An exposed phenylalanine stood out on the target, a MafI family immunity protein from Enterobacterales. Together with a nearby tyrosine, it formed an aromatic patch on an otherwise largely acidic site. The binder was a 79-residue minibinder with three helices. Every structure here was predicted, and every verdict on binding was computed from those structures rather than measured.

Target sequence: MFAERIISFGRKLNGKLDQGLLDGALDYIKFNEEPLALEILCDHICEYDINVSQAEYDEVIELAKDMGFDINDAPYKHMKDLVI

Starting binder: MEDEARERLLSLLREFWDIRHLAKKSSGAEKEKYIEELKEIVEEIKTAFEEVADEIGSPAFEEPMLEHLRDLMRSIENL

Computed backbone of the complex, before any changes:
């Protein structure tokens, strides 16, 4: 299920992304808005230059693909620069 | 009658962050031009958000929407 995968990815950002921003993005899942939840979460990652591991990046890219996003669009294309 | 509002909202968010990325790398008059474009896009995002909120029909959606709109404006101010 996409909701569980989005939440699981979001929890890996605890301590890196502001808790209010993280919770705000994940709140969209309560409204059955999983595409918005993932988009906004990744927009926050790019906005605040949150570094991610290669494994975290691979996880979110696979999630975005499975949800029907074009990973060549923002924010996913910009997240590549944040991989450490 | 449509997922079109959600698709439009997502499209506007992608455009916003692409332009913000360009603004971050620019300076002077070019940066000011991007800032004005970003403000215009935020108004379109607000309209698209309101359409999605109407389809959801839950008053509880208003607070996350408003918080996100504030974040977008803050991101412009931080340029």
């Amino acid at each position: 299920m996409f909701a569980e995968r989005i939440i699981s990815f979001g929890r890996k950002l605890n301590g890196k992304l502001d808790q209010g921003l993280l919770d705000g993005a994940l709140d969209y899942i309560k409204f059955n808005e999983e595409p918005l939840a993932l988009e906004i979460l990744c927009d926050h990652i790019c906005e605040y230059d949150i570094n991610v591991s290669q494994a975290e990046y691979d996880e979110v890219i696979e999630l975005a693909k499975d949800m029907g996003f074009d990973i060549n669009d923002a924010p996913y294309k910009h997240m590549k620069d944040l991989v450490i | 009658m449509e997922d079109e509002a959600r698709e439009r909202l997502l499209s506007l968010l992608r455009e916003f962050w692409d332009i913000r990325h360009l603004a971050k790398k620019s300076s002077g008059a070019e940066k000011e031009k991007y800032i004005e474009e970003l403000k215009e896009i935020v108004e379109e995002i607000k309209t698209a958000f309101e359409e999605v909120a109407d389809e959801i029909g839950s008053p509880a959606f208003e607070e996350p929407m408003l918080e996100h709109l504030r974040d977008l404006m803050r991101s412009i101010e931080n340029l």

In the starting model, binder helix 1 ran past target E33, L36, E39 and D43 toward K77 and H78. Helices 2 and 3 covered target Y28 and F31, and helix 3 continued to target E47. Each round made replacements in the binder and was compared with the incumbent, the best design up to that point.

Round 1 tried W17R in helix 1, where the tryptophan had hydrogen-bonded to target D43 and rested against D43 and E47. The model judged the variant less likely to bind. The arginine formed salt bridges with target E39 and D43 and touched P75, so matching the charge of this acidic surface was apparently not enough.

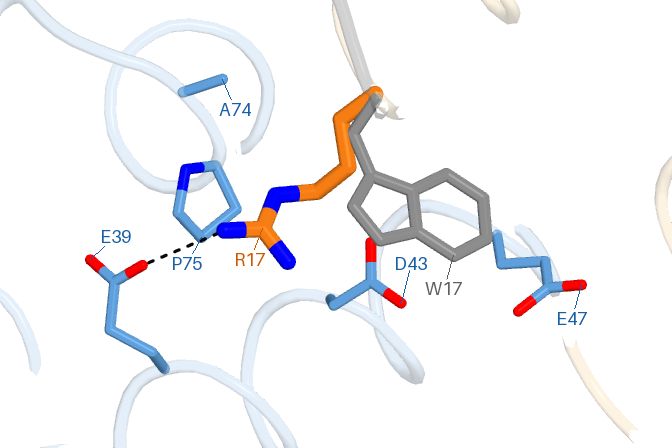
W17R near target E39, D43 and E47, with the old side chain in gray, the new one in orange and target residues in blue. Each close-up shows one of several predicted models, with close polar atoms joined by dashes; only those that persist from model to model count as bonds in the text.

Round 2 combined L9M/R14E in helix 1. L9 had lain against target L36, and R14 against target D73. By the model, binding became far less likely. M9 kept the L36 contact, while E14 put a negative charge close to target E39 and D73. Repulsion was a plausible cause, though the replacements were not tested separately.

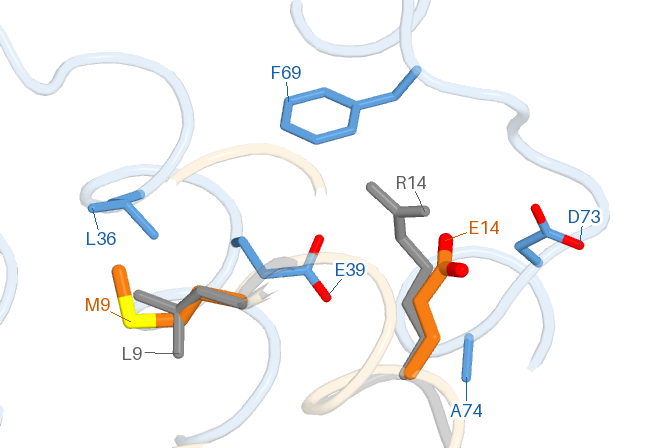
L9M/R14E with target L36, E39 and D73.

In round 3, I56D altered a helix 2 residue that had leaned on target F31 and E33. This design was much less likely to bind, by the model, and the prediction could not place it on the target with any confidence. Aspartate would probably make a poor neighbor for both an aromatic ring and another carboxylate.

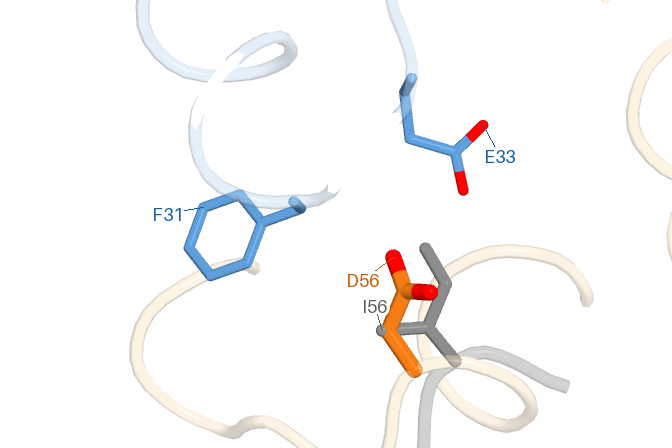
I56D beside target F31 and E33.

Round 4 paired R14Y/S75T. R14 had touched target D73, and S75, in helix 3, had touched target E47. The modelled likelihood of binding fell sharply. Y14 lay against target E39 and A74, T75 stayed on E47, and binder L10 lost target P35. The ring may have displaced helix 1, but a cost from the threonine could not be excluded.

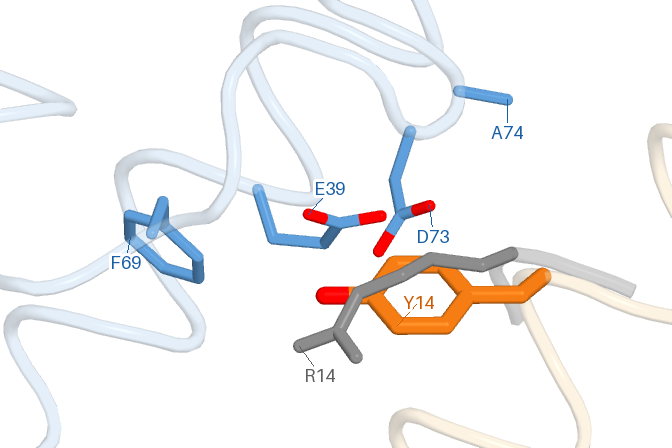
R14Y among target E39, F69, D73 and A74.

Round 5 made S75M alone, again replacing the serine next to target E47. The result was less likely to bind, by the model. Methionine still touched E47, and binder R20 gained a salt bridge there, but binder K24 lost its bridge to target D49 and R14 left target D73. A long nonpolar side chain seemed ill suited to this polar edge.

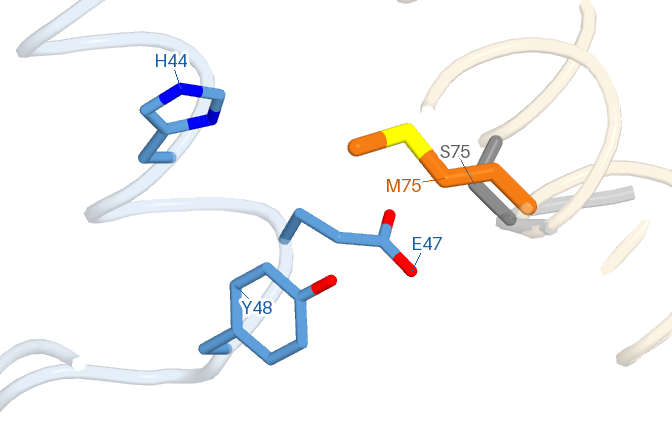
S75M near target H44, E47 and Y48.

Round 6 introduced P64V in helix 3, where the proline had only grazed target Y28 and F31. The model found binding about as likely as before, and the incumbent stayed. Valine settled against target D27 and Y28, while binder D71 lost a hydrogen bond to target Y48 and drew away from the like-charged E47. Gains and losses may have cancelled.

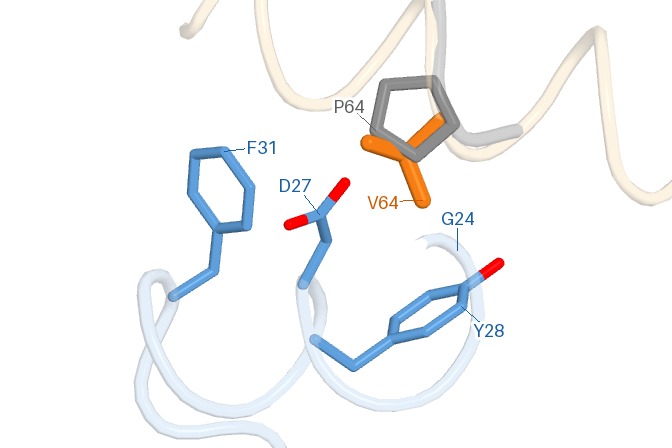
P64V facing target D27, Y28 and F31.

A60G, in round 7, removed a helix 3 methyl group that had rested on target F31. The predicted chance of binding hardly moved, and the alanine was retained. Glycine made only faint contact with the ring, suggesting that this methyl contributed little.

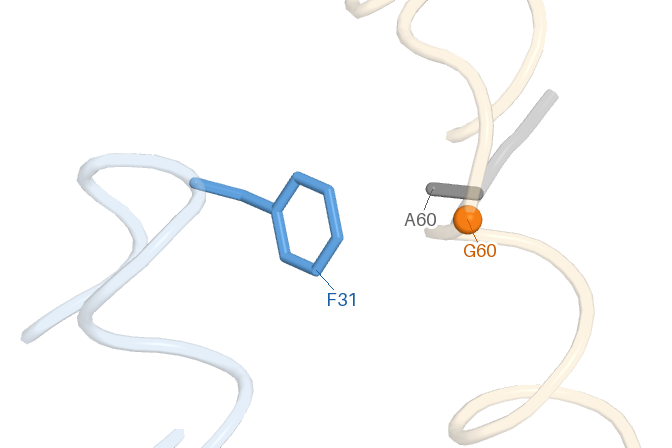
A60G next to target F31.

Round 8 tested S75R at the serine beside target E47. By the model, the variant was less likely to bind. Arginine formed a salt bridge with target D43 and a hydrogen bond with H44, but binder W17 shifted off E47, H21 lost target H78 and R14 lost target D73. As with methionine, a long side chain here seemed to unsettle helix 1.

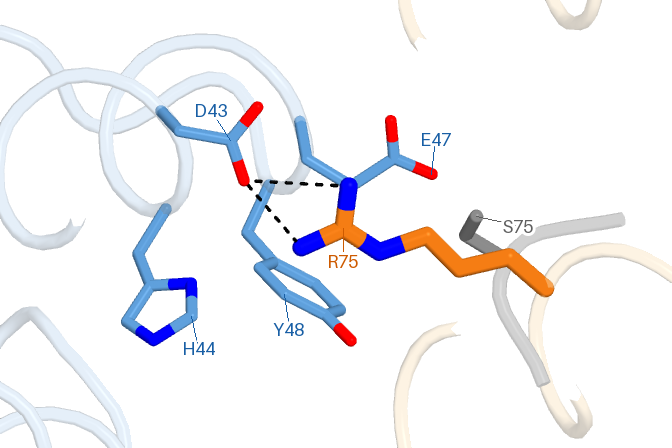
S75R with target D43, H44 and E47.

Round 9 made W17S, removing the large ring that had lain over target D43 and E47 and hydrogen-bonded to D43. The model rated this design more likely to bind, and it became the incumbent. Serine preserved the hydrogen bond. Binder R20 now formed a salt bridge with D43 and touched E47, and binder K24 reached the backbone of target C46. The small side chain probably made room for these neighbors, which neither tryptophan nor arginine had done as well.

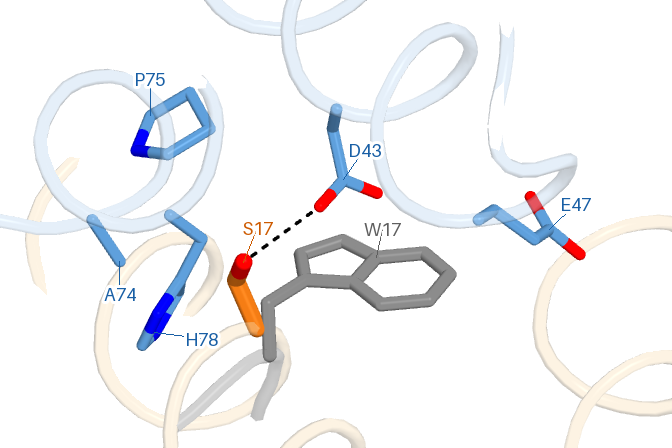
W17S near target D43, E47 and P75.

Round 10 applied R6E/D71V to this new incumbent. R6, in helix 1, had formed a salt bridge with target E33. D71, in helix 3, had touched target L21 and hydrogen-bonded to Y48 while sitting near the like-charged E47. Binding was less likely, by the model. E6 now faced E33 with the same charge, V71 kept only L21, and binder S17 and K24 lost hydrogen bonds. Either the charge reversal or the missing Y48 bond could have been responsible.

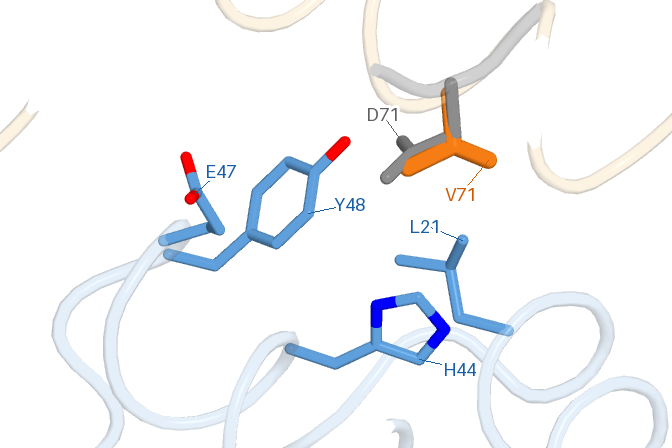
D71V with target L21, E47 and Y48.

In round 11, S17P replaced the serine that hydrogen-bonded to target D43. The model put the chance of binding below the incumbent's. Proline touched target A74 instead, and binder K24 lost its links to target C46, E47 and D49. Proline offers no hydrogen-bond donor and tends to bend helices, so smallness alone seemed insufficient.

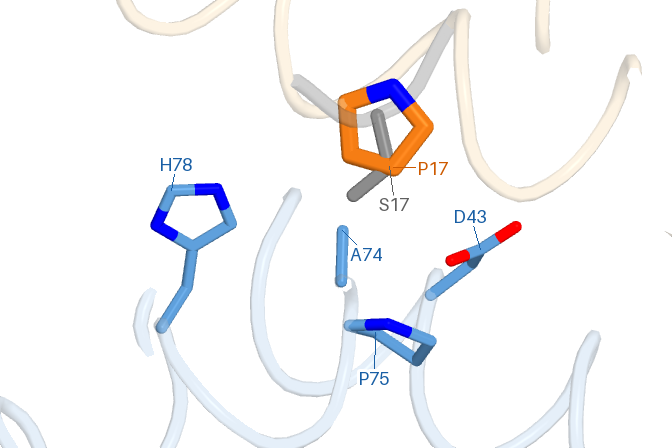
S17P near target D43 and A74.

Round 12 joined S17R/S58D. S17 had bonded to target D43, and S58, in the loop between helices 2 and 3, had touched target F31. The pair was far less likely to bind, by the model. R17 again made salt bridges with target E39 and D43, but binder D18 lost its hydrogen bond to target H78 and K24 its bridge to D49. D58 placed a charge against F31. Bulk at 17 fitted the earlier pattern, although the aspartate may have shared the blame.

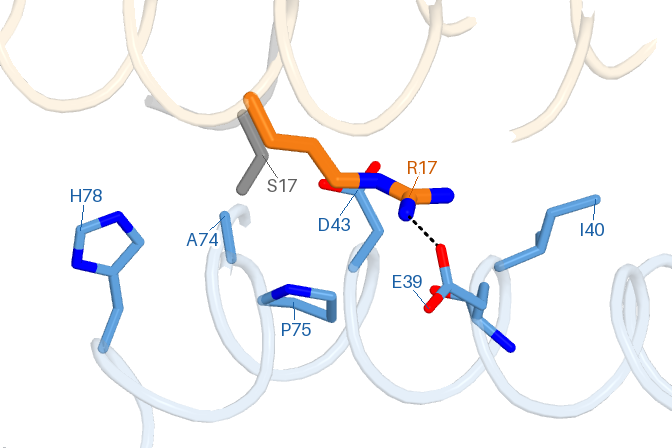
S17R among target E39, D43, A74 and P75.

Round 13 tried P64L. In the incumbent, this proline touched target D27 and made a backbone hydrogen bond to Y28. Binding came out more likely in the model, and the replacement was carried forward. Leucine spread across target G24, D27, Y28 and F31, and binder S75 gained a hydrogen bond to target E47, although I56 lost F31. Leucine probably had the reach to fill a hollow that proline and valine left partly empty.

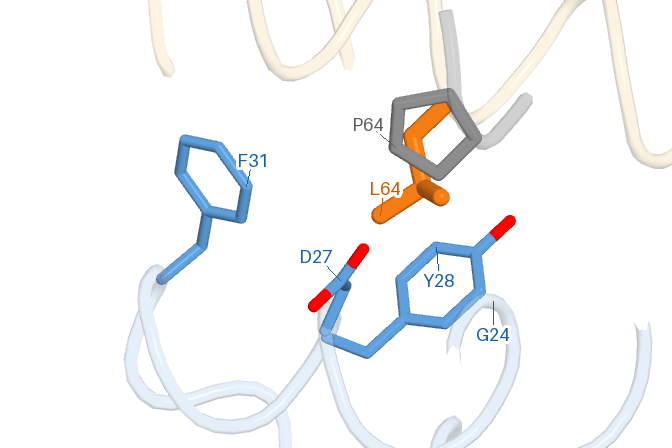
P64L against target G24, D27, Y28 and F31.

Round 14 followed with L64W, enlarging the side chain that covered target G24, D27, Y28 and F31. The model considered this much less likely to bind. Tryptophan hydrogen-bonded to the G24 backbone and touched Y28 and I40, but gave up D27 and F31. Binder F49 also lost Y28, and A60 lost F31. The ring appeared too large for the hollow, prying its neighbors off the aromatic patch.

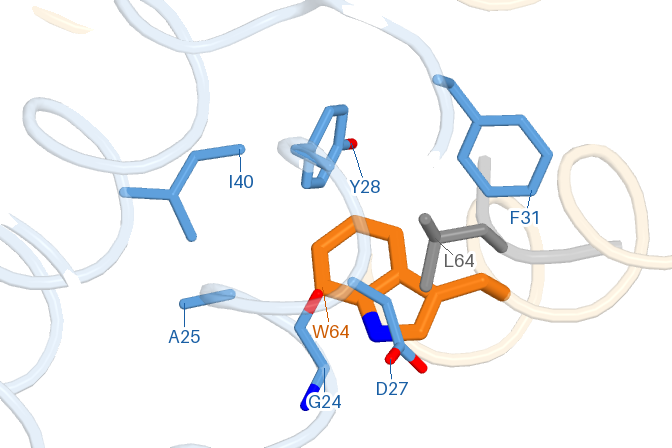
L64W with target G24, Y28, F31 and I40.

Round 15 combined R20L/F49W. R20, in helix 1, had formed salt bridges with target D43 and E47 and a hydrogen bond to the D43 backbone. F49, in helix 2, had rested on target Y28. The variant was less likely to bind, by the model. L20 merely touched E47, while W49 kept Y28 and added target I40. Losing the arginine's polar network was the readier explanation, though the tryptophan's effect was not isolated.

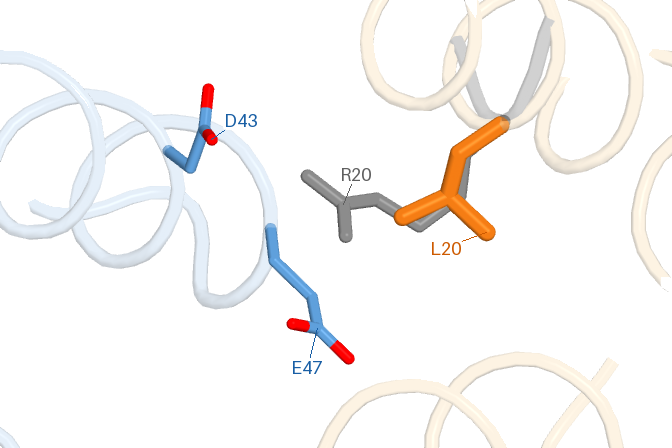
R20L beside target D43 and E47.

Round 16 made R6H/R14S. R6 had formed a salt bridge with target E33, while R14 now formed one with target E39 and touched F69. By the model, this design was more likely to bind, and it took over as incumbent with both replacements. H6 hydrogen-bonded to E33. S14 bonded through its backbone to E39 and also to the backbone of target A74, and binder S17 gained target P75. Shorter side chains may have let helix 1 sit closer, but neither replacement could be credited alone.

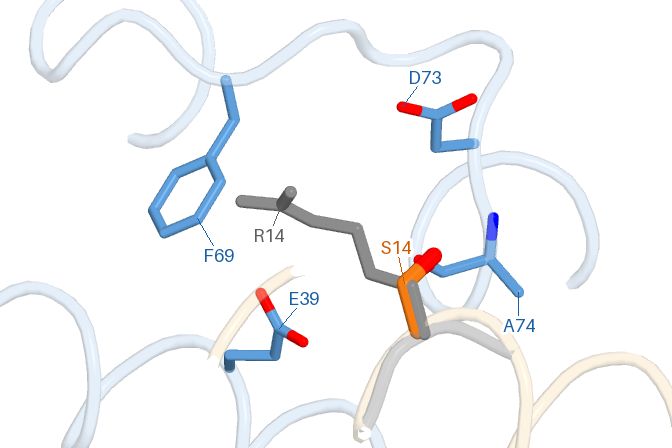
R14S near target E39, D73 and A74.

N78R, in round 17, changed a residue near the end of helix 3 that had no consistent contact with the target. The modelled likelihood of binding was essentially unchanged, so the incumbent stood. Arginine made a salt bridge with target E47 and a hydrogen bond with Y48. These new contacts did not explain the lack of gain.

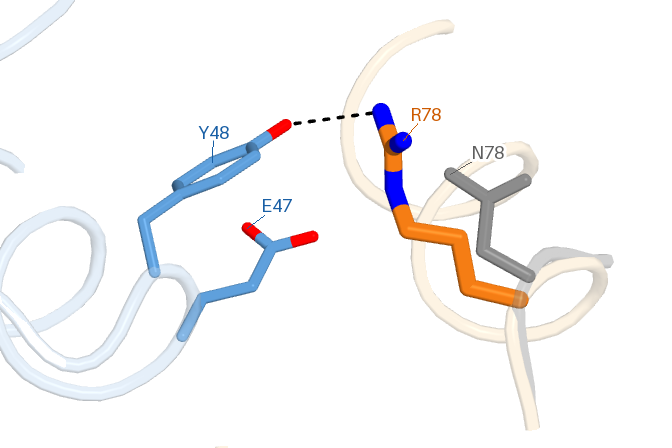
N78R with target E47 and Y48.

Round 18 brought together S14T/F61Q. S14 had hydrogen-bonded to target E39 and A74, and F61, in helix 3, had lain against target Y28 and F31. The model found the pair less likely to bind. T14 kept its bonding to E39 but only touched A74 and D73. Q61 stayed on F31 and bonded to target E33, yet left Y28, as did binder F49. Thinner aromatic packing was a plausible cause, as was the threonine's extra methyl.

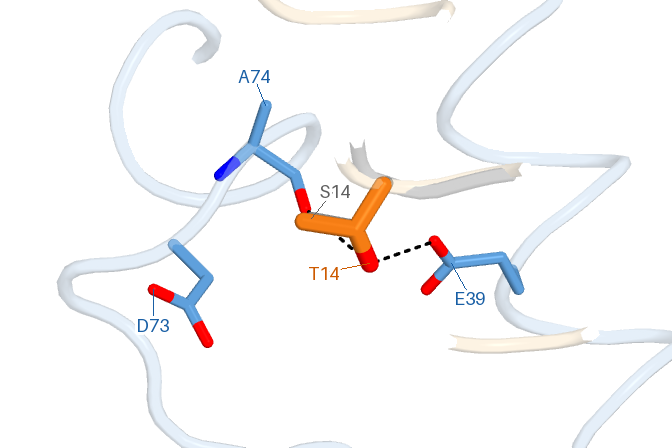
S14T among target E39, D73 and A74.

Round 19 made S14D alone, replacing the serine that bonded to target E39 and A74. Binding became far less likely, by the model. Aspartate sat close to the carboxylates of target E39 and D73, binder S17 lost target D43 and P75, and binder D18 lost A74. Repulsion probably pushed this stretch of helix 1 away, consistent with the earlier design carrying glutamate here.

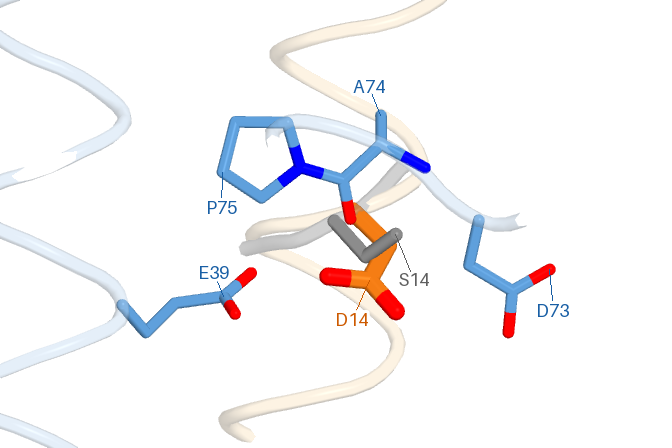
S14D near target E39 and D73.

The best design overall was the round 16 incumbent, carrying R6H/R14S/W17S/P64L. Its predicted interface was confident, and the model rated it far more likely to bind than the starting binder.

Final binder: MEDEAHERLLSLLSEFSDIRHLAKKSSGAEKEKYIEELKEIVEEIKTAFEEVADEIGSPAFEELMLEHLRDLMRSIENL

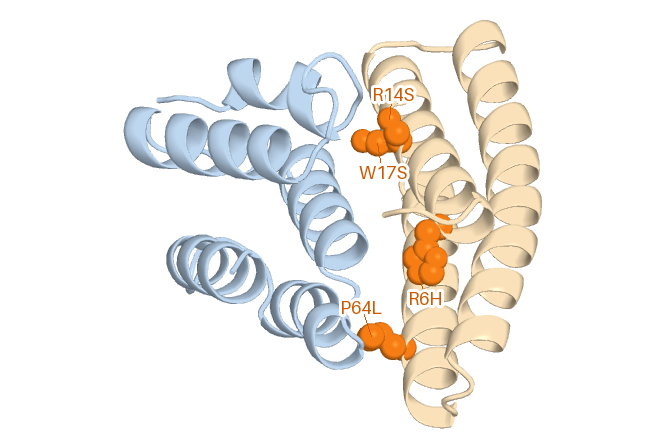
The final complex, with the target in pale blue, the binder in pale orange and side chains that differ from the start as orange spheres.

Along the target's acidic stretch, the predictions favored small hydrogen-bonding side chains where helix 1 came closest: serine at binder 17 against D43 and, with less direct evidence, serine at 14 against E39 and A74. Positive charge served best farther along, with binder R20 reaching target D43 and E47, and K24 reaching D49. The favored design also had binder H6 bonding to target E33, L9 and L10 resting on L36, D18 pairing with K77 and H78, and a short polar S75 beside E47.

Over target Y28 and F31, the predictions favored nonpolar side chains of fitting size, with leucine at binder 64 alongside the original F49 and F61, and isoleucine kept at 56. They disfavored acidic residues at 14 or 56, bulk or proline at 17, tryptophan at 64, and long side chains at 75. Extra salt bridges did not by themselves improve predicted binding, particularly when they came at the expense of neighboring contacts.